Side-chain swaps in a minibinder against a Tle cognate immunity protein domain

A surface that mixes greasy side chains with arginines poses a chemical problem: a binder must cover the hydrocarbon without leaving charged groups cut off from water or a partner. The target here, a Tle cognate immunity protein 4 C-terminal domain-containing protein from Sphingomonadaceae, presented such a surface across a helix and its neighbouring strands.

Target sequence: MAPDGTTLVHVASGLRFPEEFEGFTRLRERAFDPGGEYIAIGYDRPLGTGDDRIVVRMAVVHIDQMPPRDHYMIMRQATMSHFAAPTIVSEGPATIPTNRRLKAYRGTFTGYRDGKPWRSSLTTVDYGYWSGRMTAAYPESEAAEAEKYLGVLLAEIRAQRPKAPKR

Starting 79-residue binder: NPEDNKLGDSYLYLEIKREGGKLLFIHKVVASRPIADRTAELIREMLLDHFIDNLPKLEFEGSWERISDTVIVVRVREI

Here is the predicted structure of the unmutated complex.
């Protein structure tokens, strides 16, 4: 990861992560290894007028021979573990609207946190050399606004195409 | 086995325990293809990172062990 002003750049893929975008603020980033084979970046944004927020976590990883369904299944139980009484609402292959050739897998979940209904999702994408993962979590009562702004953030990030490293 | 491609069926699970009052998350990870050692390390790190991000007031360590070519167990433990 390298800075370019306030933007953080994943040098290995060329992906760019602005510090702020449409009310989202970039959270702590993690680069796990010097080569950048795994990086993770979070974003959060206020919802409504209270204390509610949407939290989005994204990761970019190079794992040889990891289909999006396998990536999804590895992370599904961990993603669900933060909610009481979690339920899978839907789960299956997914389409990325900005690039329908990409293979993806997505699940949506409901559960409880702090006695309140919550919604979350997990999406994995096969970009070829790179695999992407995104999770989002928000209170059910704020779902419409949360999902609107999630769509805006994802449109910004998914407009980029992660590049395979040069040999 | 054609049913092995149904991850999250009989082989993929998360067990949550407390040992000495501290949290332990045990993941049985089943892949559709053989898991190289480097891949297992990255899976451990993805799972460890997940818990660090979601439980930031706690400290965690991760480890992994091989069960078969396609199956590993990953432990994320509060320290």
């Amino acid at each position: 990861m390298a800075p370019d002003g306030t933007t953080l750049v994943h040098v290995a893929s060329g992906l760019r992560f602005p510090e702020e975008f449409e009310g989202f603020t970039r959270l702590r980033e993690r680069a796990f290894d010097p080569g950048g084979e795994y990086i993770a970046i979070g974003y959060d944004r206020p919802l409504g007028t209270g204390d509610d927020r949407i939290v989005v976590r994204m990761a970019v990883v190079h794992i040889d021979q990891m289909p999006p369904r396998d990536h999804y299944m590895i992370m599904r139980q961990a993603t669900m573990s933060h909610f009481a009484a979690p339920t899978i609402v839907s789960e299956g292959p997914a389409t990325i609207p900005t690039n329908r050739r990409l293979k993806a897998y997505r699940g949506t979940f409901t559960g409880y946190r702090d006695g309140k209904p919550w919604r979350s999702s997990l999406t994995t994408v096969d970009y070829g050399y790179w695999s992407g993962r995104m999770t989002a979590a928000y209170p059910e009562s704020e779902a419409a606004e949360a999902e609107k702004y999630l769509g805006v953030l994802l449109a910004e990030i998914r407009a980029q195409r992660p590049k395979a490293p040069k040999r | 086995n054609p049913e092995d491609n149904k991850l999250g069926d009989s082989y993929l699970y998360l067990e949550i325990k407390r040992e000495g009052g501290k949290l332990l998350f045990i993941h049985k990870v089943v892949a559709s293809r053989p898991i190289a050692d480097r891949t297992a390390e990255l899976i451990r790190e993805m799972l460890l990172d997940h818990f660090i991000d979601n439980l930031p007031k706690l400290e965690f360590e991760g480890s992994w062990e091989r069960i078969s070519d396609t199956v590993i167990v990953v432990r994320v433990r509060e320290i």

All structures and outcomes here were predicted computationally and remain untested by experiment. Each swap changed a binder residue, and each variant was compared with the parent sequence, meaning the best design up to that point.

The first variant combined the loop swaps p.Arg33Pro and p.Leu55Pro. Arg33 had hydrogen-bonded to target Gln65, and Leu55 had grazed target His82. When introduced, the swaps impaired predicted binding. Neither proline kept a steady contact, and binder His50 lost its hydrogen bonds to target Ala78 and His82. Proline restricts the backbone, which may have shifted the binder's helix.

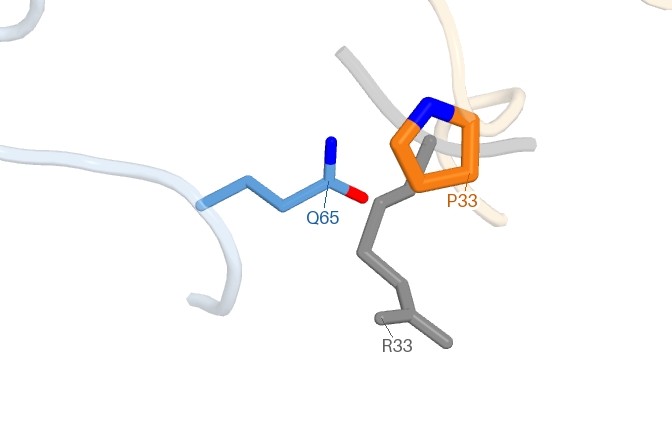
The p.Arg33Pro swap near target Gln65, with the old binder overlaid on the new pose (old side chain gray, new orange, target blue). In every panel, a dashed line is a polar contact in that particular model; the text follows the consensus of the predictions, so the two can differ.

Next came p.Asp49Trp with p.Asn54Ser, both in the binder's helix. Asp49 had paired with target Arg30 and hydrogen-bonded to target Tyr38, while Asn54 lay against target His82. Under these swaps, predicted affinity went down. Trp49 traded those partners for target Phe32, which binder Glu45 no longer touched, and Ser54 hydrogen-bonded to His82. The bulky indole may have fitted poorly, though either swap could have been responsible.

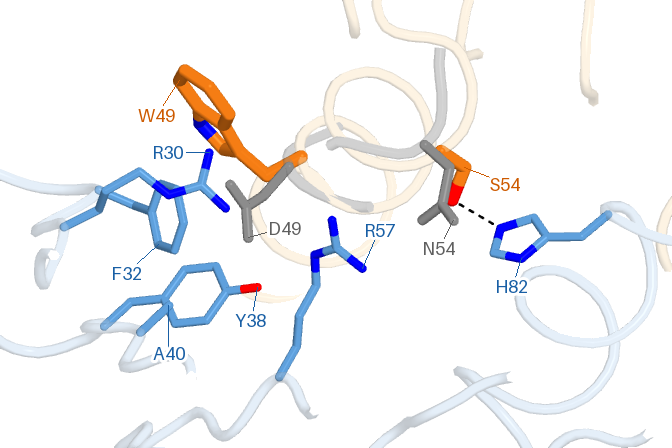
The p.Asp49Trp and p.Asn54Ser swaps with target Arg30, Phe32, Tyr38 and His82.

In the same helix, p.Arg38Ala accompanied p.Met46Val. Arg38 had formed salt bridges with target Asp33 and Glu37, and Met46 had nestled among target Tyr38, Val61 and Ile63. Bearing both, the binder was predicted to bind far less strongly. No reliable pose emerged, so lost charge pairing and valine's shorter reach were only possible explanations.

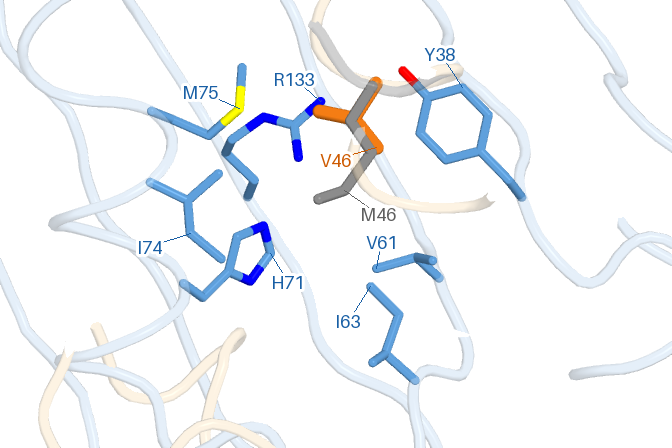
The p.Met46Val swap, overlaid on the parent's pose, with target Tyr38, Val61 and Ile63.

Another variant joined p.Met46Ile to p.His50Tyr. A helical turn from Met46 and its hydrophobic patch, His50 had rested on target Met75, Ala78, Thr79 and His82, hydrogen-bonding to His82 and the Ala78 backbone. In silico, affinity declined sharply, and the binder could not be placed with confidence. Isoleucine, like valine, branches beside the backbone and may have suited this helix poorly, while tyrosine may have been too large.

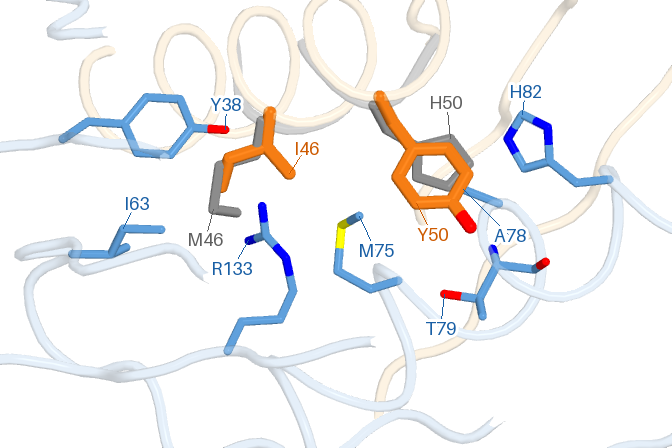
The p.Met46Ile and p.His50Tyr swaps with target Tyr38, Ile63, Met75 and His82.

The swaps p.Asn5Asp and p.Arg33Gln altered loops. Asn5 had lacked a steady partner, whereas Arg33 had bonded to target Gln65. Once introduced, they had little effect on predicted binding. Asp5 brushed target Arg69, and Gln33 skimmed target Gln65, Pro67 and Asp70, suggesting that the arginine's hydrogen bond was dispensable. The starting design remained the parent sequence.

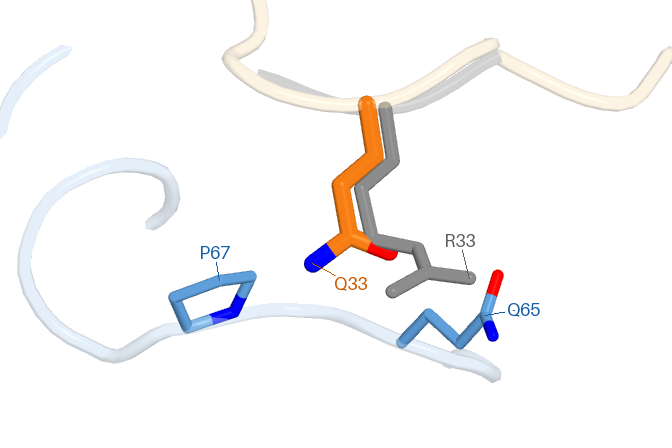
The p.Arg33Gln swap with target Gln65 and Pro67.

On the binder's first strand, p.Leu12Val shortened a residue that had touched target Met73. Under this swap, computed affinity went up, and the variant became the parent sequence. Val12 leaned on target Ile74 instead. Valine's branching suits strands and may have helped seat this one against the target helix.

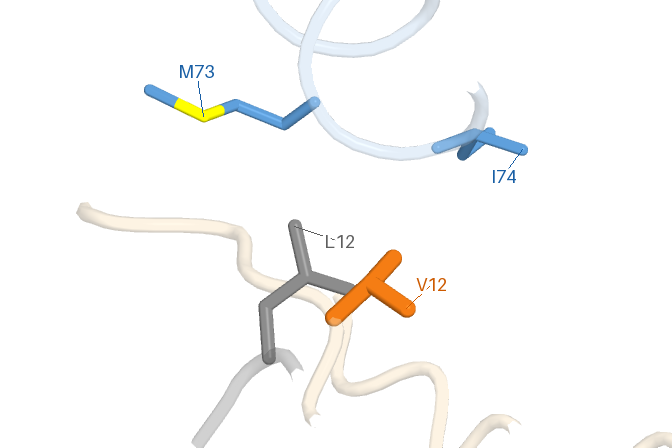
The p.Leu12Val swap with target Met73 and Ile74.

Then p.His50Phe replaced the ring that had hydrogen-bonded to target Ala78 and His82. Bearing it, the binder was predicted to bind much less strongly. Phe50 still touched target Met75, Ala78 and Thr79 but made no hydrogen bonds, and binder Phe51 lost contact with target His82. The site apparently needed histidine's compact, polar ring.

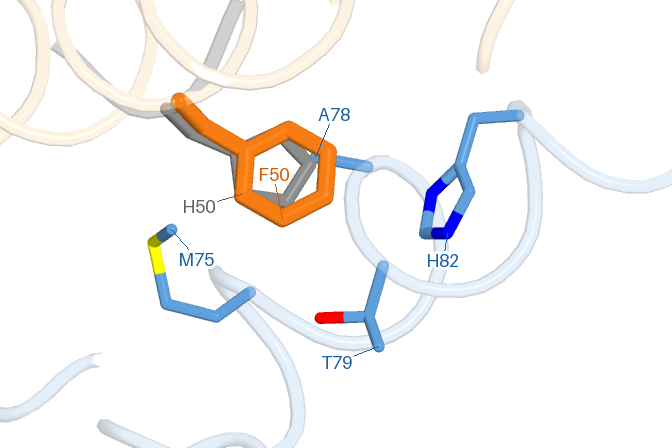
The p.His50Phe swap with target Met75, Ala78, Thr79 and His82.

The next pair was p.Asp49Glu and p.Asn54Asp. Asp49 had engaged target Arg30, Phe32 and Tyr38, and Asn54 had touched target His82. In silico, affinity fell steeply. Glu49 switched its salt bridge to target Arg133, and Asp54 gained one with target Arg57, but binder Arg38, Met46 and Phe51 lost contacts. The new charge pairs may have formed at the expense of fit elsewhere.

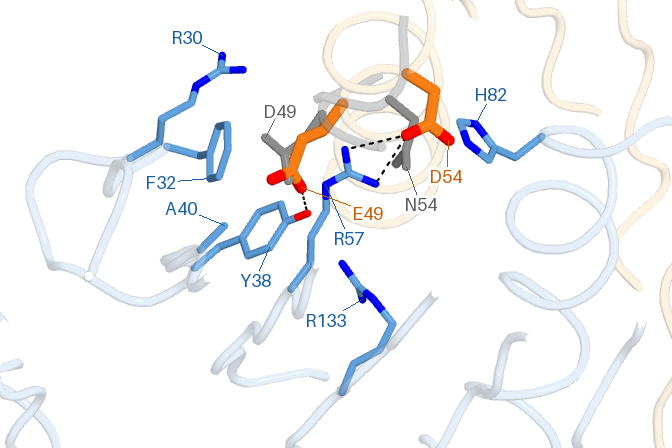
The p.Asp49Glu and p.Asn54Asp swaps with target Arg30, Arg57, His82 and Arg133.

Toward opposite ends of the helix lay p.Thr39Leu and p.Asp53Phe. Thr39 had touched target Ile63, and Asp53 had formed salt bridges with target Arg30 and Arg57. When introduced together, the swaps greatly improved predicted binding, and both were carried forward. Leu39 only grazed target Met66, but Phe53 spread across target Arg28, Arg30, Ala40, Ile41, Gly42 and Arg57, its backbone hydrogen-bonding to Arg28. Small residues flanked by arginines can cradle an aromatic ring, a plausible source of the gain, although neither swap was tested alone.

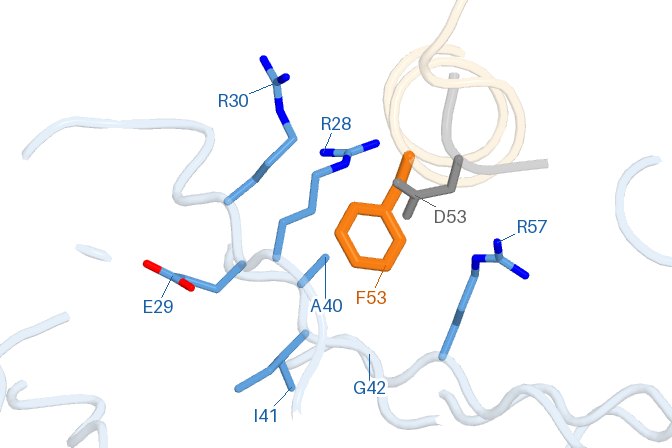
The p.Asp53Phe swap with target Arg28, Arg30, Ala40, Gly42 and Arg57.

In this parent sequence, Asn54 hydrogen-bonded to target Arg57, and p.Asn54Gly removed its side chain. Under that swap, modelled affinity went down. Gly54 made only glancing contact with target His82. The lost bond and glycine's flexibility may both have contributed.

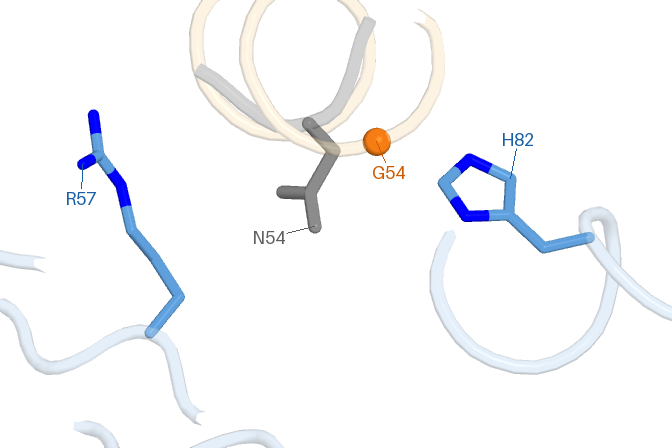
The p.Asn54Gly swap with target Arg57 and His82.

With p.Phe51Met, a flexible chain replaced a helix residue whose ring had rested on target Ala78 and His82. Bearing it, the binder was expected to bind about as strongly, and the parent sequence stood. Met51 found no steady partner, and binder Leu55 also left His82, suggesting that this packing contributed little.

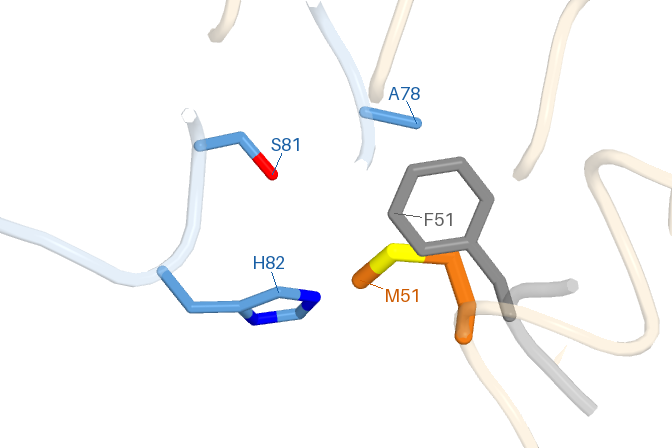
The p.Phe51Met swap with target Ala78, Ser81 and His82.

The amino-terminal loop received p.Pro2Tyr and p.Leu7Gln. Pro2 had touched target Gln65, while Leu7 had lain on target Asp70 and Ile74, its backbone bonded to Asp70. In silico, affinity declined. Neither replacement held a steady contact, and binder Asn5 and Lys6 also lost partners. Proline's rigidity or leucine's hydrophobicity may have held the loop in place.

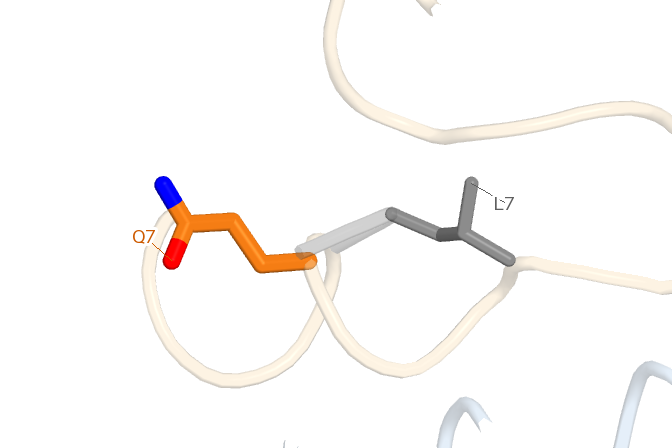
The p.Leu7Gln swap, with the old binder overlaid on the new pose and no target residue near enough to draw.

Next, p.Leu7Met was paired with p.Leu47Thr in the helix. Both leucines had touched target Ile74, and Leu47 also met target Met75. When introduced, the swaps impaired modelled binding. Met7 moved to target Arg69, Thr47 had no steady partner, and binder Pro2 and Asn5 lost their contacts, though others formed elsewhere. Poorer cover of the target's hydrophobic helix face was a plausible cause.

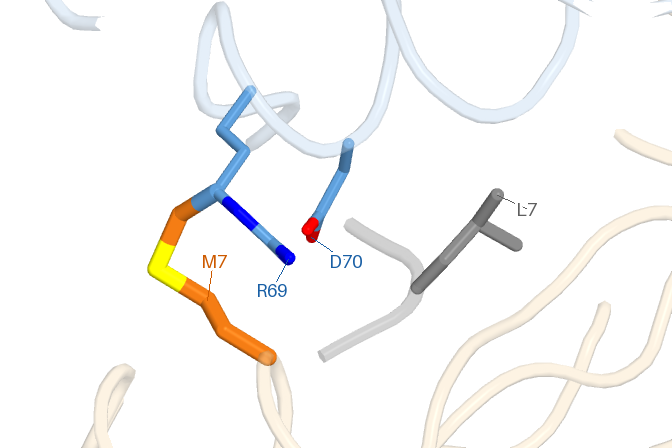
The p.Leu7Met swap with target Arg69 and Asp70, the old binder overlaid on the new pose.

The swaps p.Leu42Val and p.Asp49Gly trimmed the helix's side chains. Leu42 had touched target Ile63, and Asp49, by now without a salt bridge, lay against target Phe32 and Tyr38. Under this pair, predicted affinity went up, and both entered the parent sequence. Val42 retained Ile63, Gly49 scarcely met the rings, and binder Met46 gained a backbone hydrogen bond to target Tyr38 and contact with target Val61. Removing an unpaired charge may have let the helix settle, though the swaps' contributions were not separated.

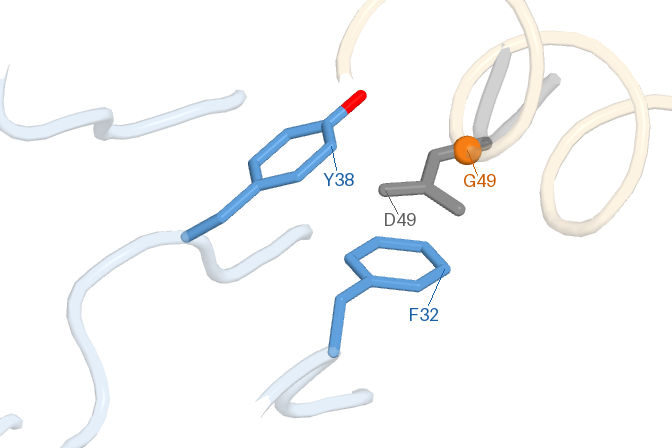
The p.Asp49Gly swap with target Phe32 and Tyr38.

Then p.Met46Tyr put a ring where methionine had touched target Val61 and Ile74. Bearing it, the binder was predicted to bind with similar strength, so methionine stayed. Tyr46 kept the backbone bond and lay against target Tyr38, Val61 and His71. This patch seemingly accepted either side chain because both had enough reach.

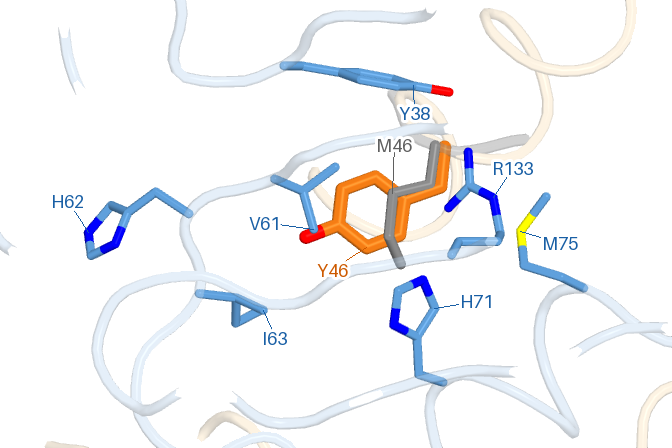
The p.Met46Tyr swap with target Tyr38, Val61 and His71.

The best design overall carried p.Leu12Val, p.Thr39Leu, p.Leu42Val, p.Asp49Gly and p.Asp53Phe. It had a confidently modelled interface and was predicted to bind far better than the starting binder.

Final sequence: NPEDNKLGDSYVYLEIKREGGKLLFIHKVVASRPIADRLAEVIREMLLGHFIFNLPKLEFEGSWERISDTVIVVRVREI

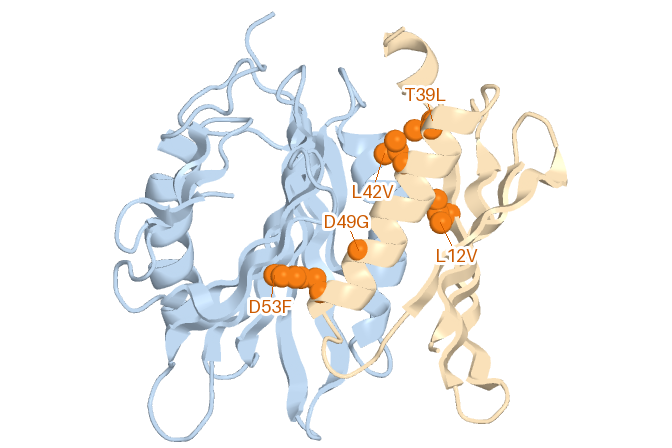
The final complex, with the target pale blue, the binder pale orange and side chains that differ from the start as orange spheres.

The predictions favored a binder helix with histidine at 50, bonding to target Ala78 and His82, and asparagine at 54. On the evidence of paired swaps, they also favored phenylalanine at 53 among the target's arginines, minimal bulk at 49, and leucines at 7 and 47 over target Ile74. Valine suited strand position 12, position 46 accepted methionine or tyrosine, and position 51 tolerated methionine. They disfavored phenylalanine at 50 and glycine at 54 and, less certainly, tyrosine at 50, valine or isoleucine at 46, larger residues at 49, and prolines at 33 and 55.